Biochemist: The target is thioredoxin from Cytophagia, possibly just one domain: MTPINTTPSTVLILFYQTVGIEQCAVFEQLKAQFSNQAKFIMVEVGHNPEVANSFEINTATLPTIVEINNGKETWRHMGAFETNDMIQHLAGFHGQDMMYA

The starting antibody Fv, numbered sequentially along each chain, is: VH: EVQLVQSGAEVKKPGASVKVSCKASGYSFLPYYTHWVRQAPGQGLEWMGRIFPYNGETNYAQKFQGRVTMTRDTSISTAYMELSRLRSDDTAVYYCARLITAYWGQGTLVTVSS VL: QSVLTQPPSVSEAPRQRVTISCSGSSSNIGVYFVHWYQQLPGKAPKLLIYYDDIRAAGVSDRFSGSKSGTSASLAISGLQSEDEADYYCAAWDSSLNEVVFGGGTKLTVL

In silico complex, binder last:
Amino acid sequence: MTPINTTPSTVLILFYQTVGIEQCAVFEQLKAQFSNQAKFIMVEVGHNPEVANSFEINTATLPTIVEINNGKETWRHMGAFETNDMIQHLAGFHGQDMMYA
Amino acid sequence: EVQLVQSGAEVKKPGASVKVSCKASGYSFLPYYTHWVRQAPGQGLEWMGRIFPYNGETNYAQKFQGRVTMTRDTSISTAYMELSRLRSDDTAVYYCARLITAYWGQGTLVTVSS
Amino acid sequence: QSVLTQPPSVSEAPRQRVTISCSGSSSNIGVYFVHWYQQLPGKAPKLLIYYDDIRAAGVSDRFSGSKSGTSASLAISGLQSEDEADYYCAAWDSSLNEVVFGGGTKLTVL
């Protein structure tokens, strides 16, 4: 038996500093909901400066989310994020037509 | 599509300054460093520095520290590089770039002649 | 002089393979990813390989990158006349707090 979708084409990387902030919890909630559609990776920048530098992450914009589709960066979000905004992004909705506020 | 469009060629005398612009379109300007790289005739690539448009934070190559200023105007998605106290060996093509994401401006020739 | 050392030139016959070296140190290639740029005559540089060994979009699988210790290599197989260009390696350097480029390698296909 071979899985049909064994590797999602979309990768989301959360760059953050200091463990335990609210944004990590939001990211884990998104992972629980969307894990069959995207791979979710968390990178603590203090322990992984080489990865952070390779993505040219600036600490002034943490937390930063980087989206990679088929090996190419397609989107980047700076700063705090809300679950509903991220759900709209991942679902492909146009934000102005949604009832989220 | 992603584009970086630079200002046109300049001719300067020694001692003057030059300011090259780099207008970004087709991507979110703020979260990506803009790098400046130059190339003298027949020579290799030389990194000058970078700017982070969100907050204006810069890193300058030691060679240019004190002569280069990198700025941006976030309202028009434009980065700037100014090089002062020009001398003949500053004659080069100046590029803006997003180095890791494969986007380079077309280059701006700056000629410094007495 | 360049922080990253490349041979000034390399040459090889069509359809053969060539390797371009890039030698650095523990403050750059030893810890940070290497990127490779191709510059055709009269053109702006073009990203070829990033993160040591990942080909940029649209780059032929004849190009490959590798790294061992503080040295990196760009390999080009099946050489064609359109591969004649200058090739540059680049990496972050933590001691300088700068991007450092190699001096460039001119490839001639004879």

How does it sit?

Structural biologist: Every structure and binding outcome here is a computed prediction, not a measurement. Heavy Tyr33, His35, Arg50 and Glu57 meet target loop residues Glu56 and Asn58. Heavy Leu30, Pro31 and Tyr32 cover the target strand bearing Glu73, Arg76 and Met78. The light chain lies along the target helix from Glu50 to Phe55.

Biochemist: What do heavy Tyr33→Leu, heavy Tyr54→Phe and light Tyr32→Pro do together?

Structural biologist: They bring a large predicted loss, with no reliable pose. Leucine cannot make heavy Tyr33's hydrogen bond to target Asn58, phenylalanine drops a hydroxyl near target Thr61 and Met78, and proline replaces an aromatic ring against the helix. Any could contribute.

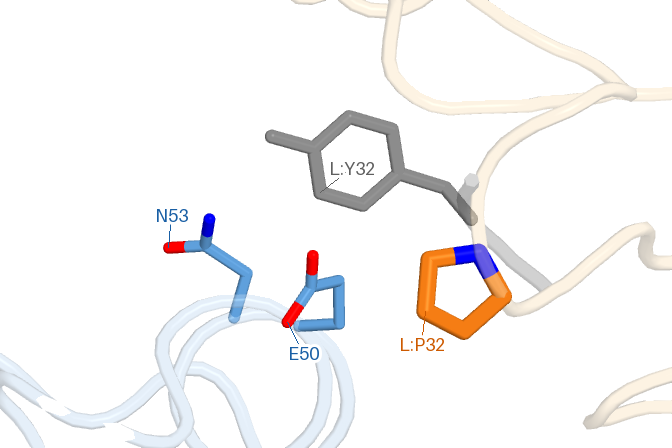
Light Tyr32→Pro is laid onto the parent's pose near target Glu50 and Asn53, with the old side chain gray, the new orange and the target blue. These views use one predicted model apiece and draw its polar contacts as dashes; only those that persist from model to model count as bonds in the text.

Biochemist: And heavy Tyr27→His?

Structural biologist: That is a predicted gain, and this design becomes the parent. Tyrosine has no steady contact, and histidine only grazes target Tyr100. Elsewhere, heavy Ile100 picks up target Phe55 and light Ala57 meets target Lys72, while heavy Pro31 loses its backbone hydrogen bond to target Arg76 and heavy Arg50 its salt bridge to target Glu56. The benefit may come indirectly, through a shifted fit.

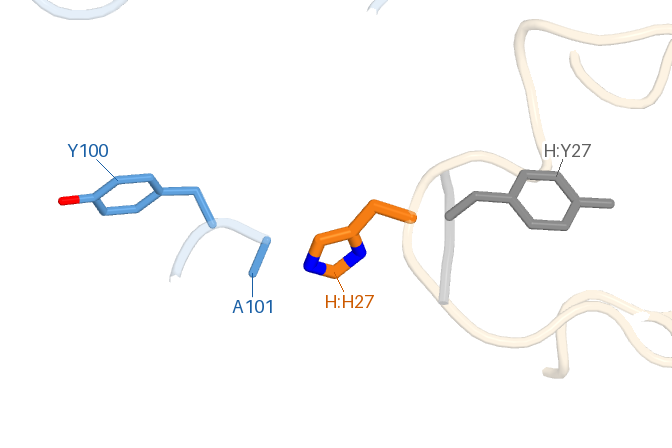
Heavy Tyr27→His appears near target Tyr100 and Ala101, with the old binder laid onto the new pose.

Biochemist: What about heavy Asn55→Trp?

Structural biologist: The predicted loss is large. Asparagine skims target Asn58 and Ala60, whereas tryptophan presses against target Ala60 and Thr61. Heavy Phe52 gains target Met78, but light Tyr50 stops packing against target Gly71. The bulky ring may disturb the overall seating.

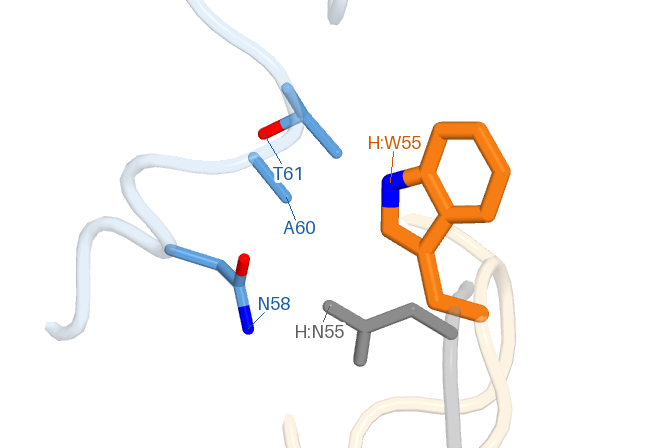
Heavy Asn55→Trp is shown with target Asn58, Ala60 and Thr61.

Biochemist: Suppose heavy Pro31→Ile, Glu57→Ser and Ile100→His come together?

Structural biologist: A large loss is predicted, and the pose is uncertain. The mutations replace a rigid proline against target Arg76 and Met78, shorten a hydrogen-bond partner of target Asn58, and put a polar ring by target Phe55. Their effects cannot be separated here.

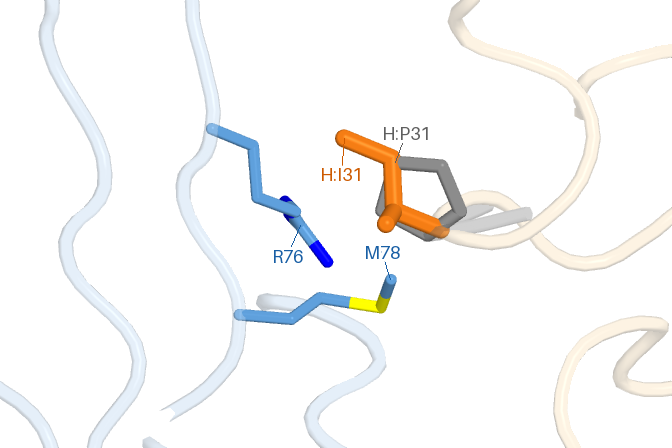
Heavy Pro31→Ile is overlaid on the parent's pose beside target Arg76 and Met78.

Biochemist: How does light Tyr32→Leu fare?

Structural biologist: It gives a predicted loss. Tyrosine rests on target Glu50 and Asn53, but leucine keeps only Glu50, suggesting that a broad ring spans this helical turn better.

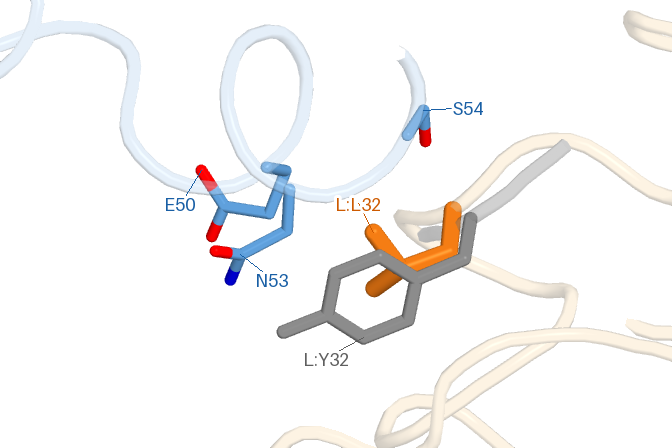
Light Tyr32→Leu is shown with target Glu50, Asn53 and Ser54.

Biochemist: And heavy Tyr32→Ser, heavy Asn55→Tyr and light Val31→Asp?

Structural biologist: That design shows a large predicted loss and cannot be placed confidently. Serine lacks the ring that lies on target Glu73 and Arg76, tyrosine adds bulk near target Ala60, and aspartate could repel target Glu50. These remain possibilities only.

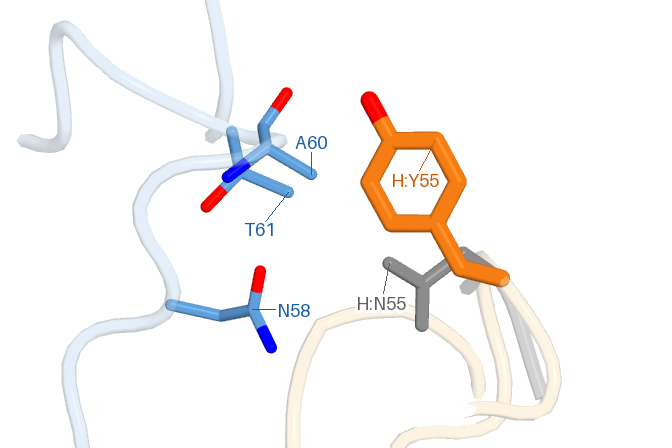
Heavy Asn55→Tyr is overlaid on the parent's pose near target Asn58, Ala60 and Thr61.

Biochemist: What happens with light Phe33→Asn?

Structural biologist: Predicted binding is about level, so the parent stays. Both residues touch target Ser54, phenylalanine hydrogen-bonding through its backbone and asparagine through its side chain. The ring seems dispensable here.

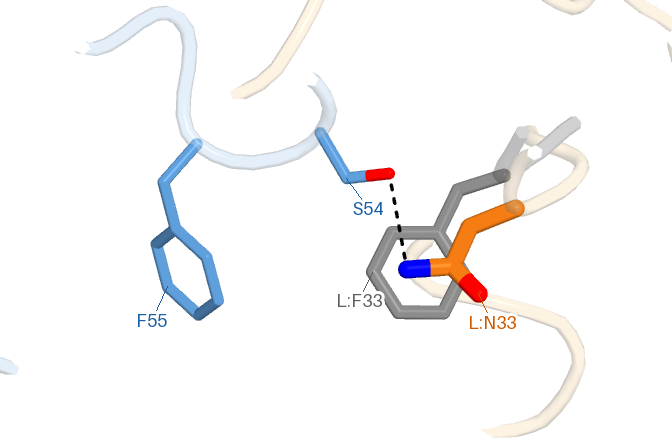
Light Phe33→Asn appears beside target Ser54 and Phe55.

Biochemist: And light Tyr32→Asn?

Structural biologist: The prediction is a loss. Asparagine only brushes target Glu50, Asn53 and Ser54. Like leucine, it apparently cannot match tyrosine's coverage of the helix.

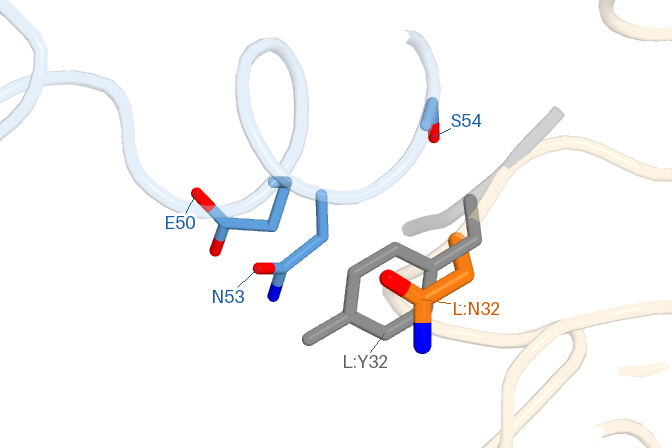
Light Tyr32→Asn is shown with target Glu50, Asn53 and Ser54.

Biochemist: What of heavy Tyr32→Leu, heavy Phe52→Met and light Tyr51→Asp?

Structural biologist: Together they produce a large predicted loss, without a dependable pose. In the parent, heavy Tyr32 covers target Glu73 and Arg76, heavy Phe52 covers target Asn58 and Thr61, and light Tyr51 meets target Phe55. Removing so much aromatic surface plausibly hurts, though no mutation is isolated.

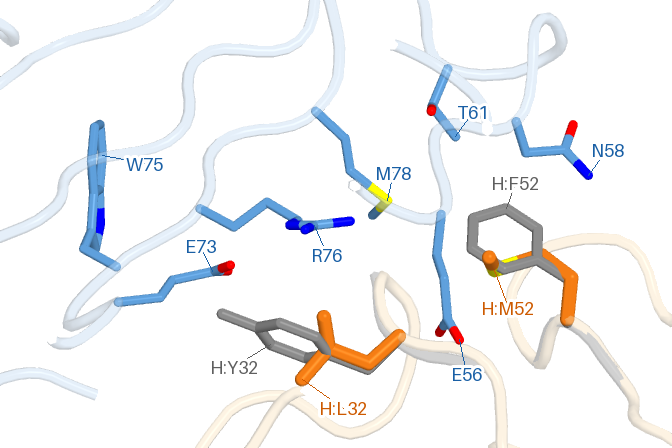
Heavy Tyr32→Leu and Phe52→Met are overlaid on the parent's pose near target Asn58, Thr61, Glu73 and Arg76.

Biochemist: How about heavy Leu30→Tyr?

Structural biologist: It comes out as a predicted loss. Either side chain lies against target Met78, so the contacts do not explain the difference.

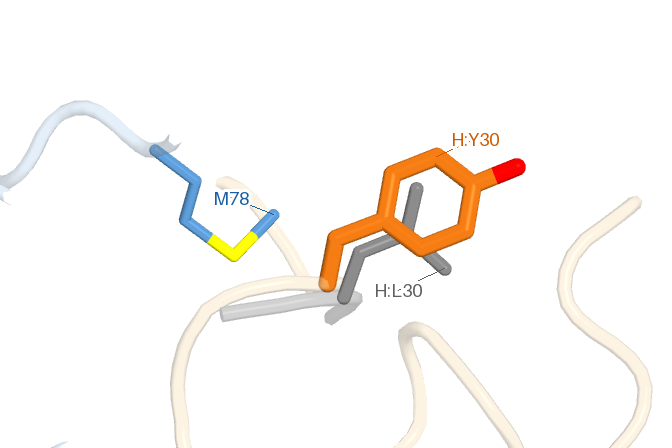
Heavy Leu30→Tyr appears beside target Met78.

Biochemist: And heavy Tyr54→Lys?

Structural biologist: A loss is predicted. Lysine keeps target Met78 but gives up target Thr61, perhaps because a flexible chain covers less than a ring. Heavy Phe52 gains target Met78 and heavy Asn55 hydrogen-bonds to target Asn58, apparently without compensating.

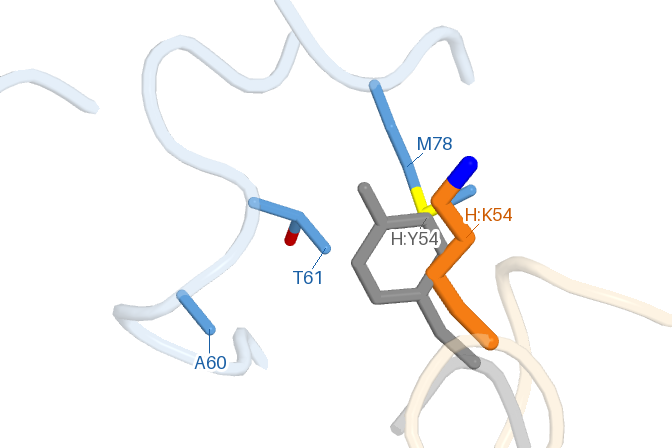
Heavy Tyr54→Lys is shown with target Ala60, Thr61 and Met78.

Biochemist: What does heavy Ile100→His do alone?

Structural biologist: The prediction is essentially unchanged, and the parent is kept. Histidine loses target Phe55 but hydrogen-bonds to target Glu56, Glu73 and Arg76, while heavy Arg50 regains its salt bridge. Polar bonds may offset the lost hydrophobic contact.

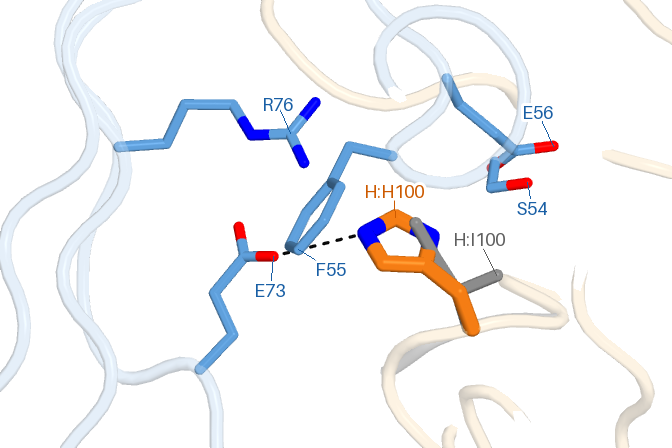
Heavy Ile100→His appears among target Phe55, Glu56, Glu73 and Arg76.

Biochemist: And heavy Tyr33→Arg with light Tyr50→Trp and light Tyr51→Gly?

Structural biologist: The result is a large predicted loss, with no trustworthy pose. Arginine replaces the ring on target Glu56, tryptophan lacks the hydroxyl for bonding to the target backbone, and glycine leaves no side chain for target Phe55. Which matters most is unresolved.

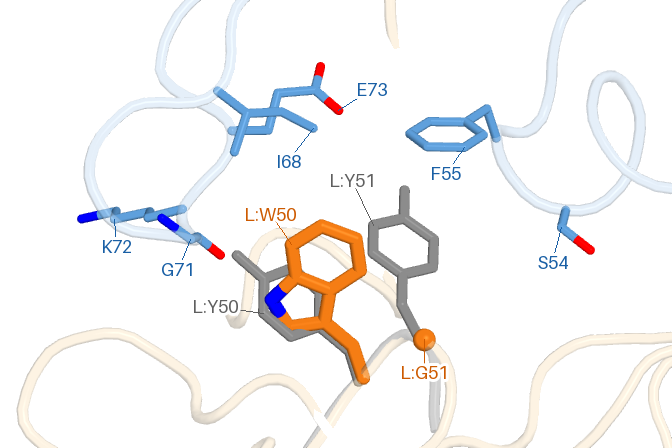
Light Tyr50→Trp and Tyr51→Gly are overlaid on the parent's pose near target Phe55, Gly71, Lys72 and Glu73.

Biochemist: What about light Tyr50→Asn?

Structural biologist: It yields a predicted gain and is carried forward into the parent. This framework tyrosine hydrogen-bonds to the backbone of target Gly71, Lys72 and Glu73, whereas asparagine makes no consistent contact. The contacts leave the gain unexplained.

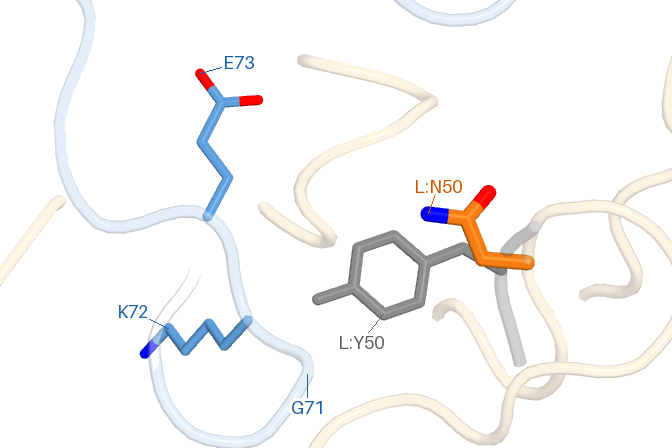
Light Tyr50→Asn is shown with target Gly71, Lys72 and Glu73.

Biochemist: How does heavy Ile100→Thr fare?

Structural biologist: That mutation brings a predicted loss. Threonine hydrogen-bonds to target Glu56 and heavy Arg50's salt bridge returns, but contact with target Phe55 goes. Lacking histidine's reach to the target strand, threonine may recover too little.

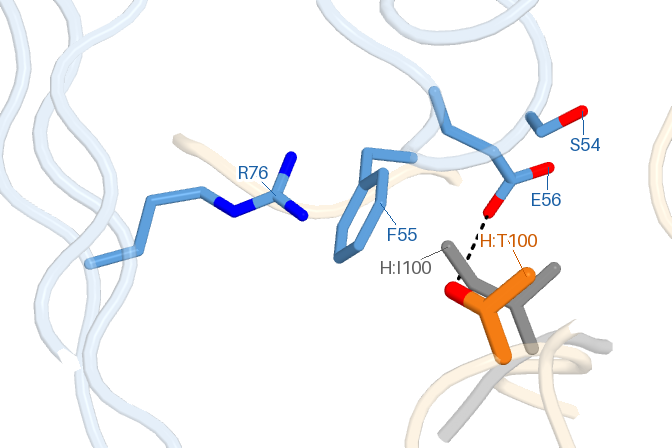
Heavy Ile100→Thr appears with target Ser54, Phe55, Glu56 and Arg76.

Biochemist: And heavy Ile100→Thr with heavy Thr101→Arg and light Val99→Lys?

Structural biologist: The combination gives a predicted gain and becomes the parent. Heavy Thr100 keeps target Glu56 but loses Phe55. Where heavy Thr101 only touches target Glu73, arginine lies along Glu73 and Thr74 and hydrogen-bonds to their backbone. Light Lys99 grazes target Glu56, where valine has no steady contact. Light Asn50 and Ala57 also bond to the backbone of target Gly71 and Asn70, respectively, and light Phe33 reaches target Val51. Since the threonine mutation alone loses, its companions probably supply the benefit, perhaps through arginine's reach and positive charge near acidic residues, but neither is isolated.

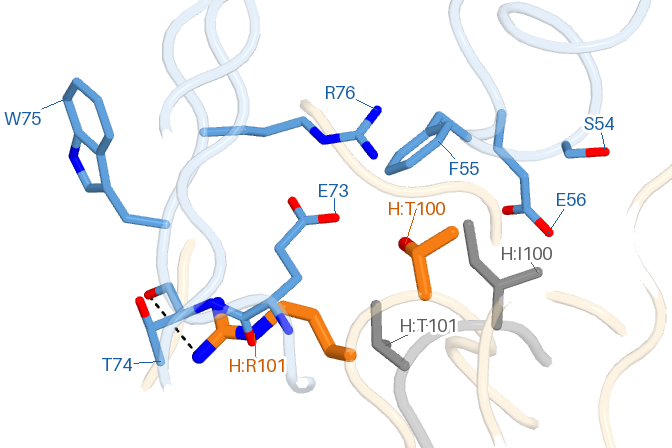
Heavy Ile100→Thr and Thr101→Arg are shown with target Phe55, Glu56, Glu73 and Thr74.

Biochemist: Which design is best overall?

Structural biologist: That one, with a large predicted gain over the start and a confidently modelled interface. It carries heavy Tyr27→His, Ile100→Thr and Thr101→Arg, plus light Tyr50→Asn and Val99→Lys: VH: EVQLVQSGAEVKKPGASVKVSCKASGHSFLPYYTHWVRQAPGQGLEWMGRIFPYNGETNYAQKFQGRVTMTRDTSISTAYMELSRLRSDDTAVYYCARLTRAYWGQGTLVTVSS VL: QSVLTQPPSVSEAPRQRVTISCSGSSSNIGVYFVHWYQQLPGKAPKLLINYDDIRAAGVSDRFSGSKSGTSASLAISGLQSEDEADYYCAAWDSSLNEKVFGGGTKLTVL

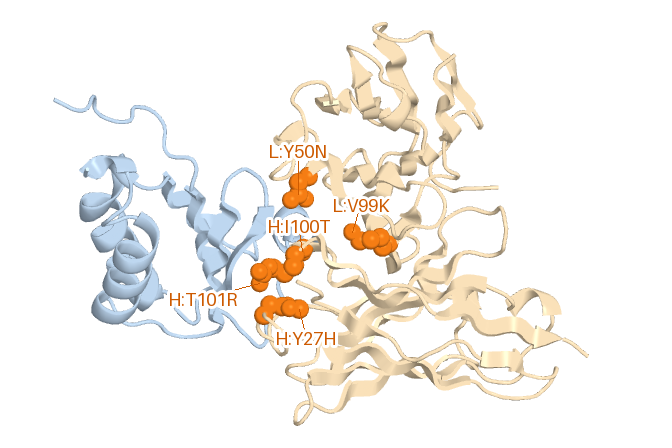
The final complex shows the target in pale blue and the binder in pale orange, with side chains that differ from the start as orange spheres.

Biochemist: So what does this target want from a binder?

Structural biologist: The predictions favor rings that span neighboring residues: light Tyr32 across target Glu50 and Asn53, and heavy Tyr54 across target Thr61 and Met78. Heavy Tyr32, Tyr33 and Phe52 and light Tyr51 also look worth keeping, though they change only in combinations. The best design offers hydrogen bonds from heavy His35 and Glu57 to target Glu56 and Asn58, and from the long heavy Arg101 to the target strand's backbone.

Histidine is favored over tyrosine at heavy 27, and asparagine over tyrosine at light 50, while light 33 tolerates asparagine. Heavy 100 accepts isoleucine or histidine, with threonine favored only alongside heavy Arg101 and light Lys99. The predictions discourage tryptophan at heavy 55, tyrosine at heavy 30, and removing several interface rings at once.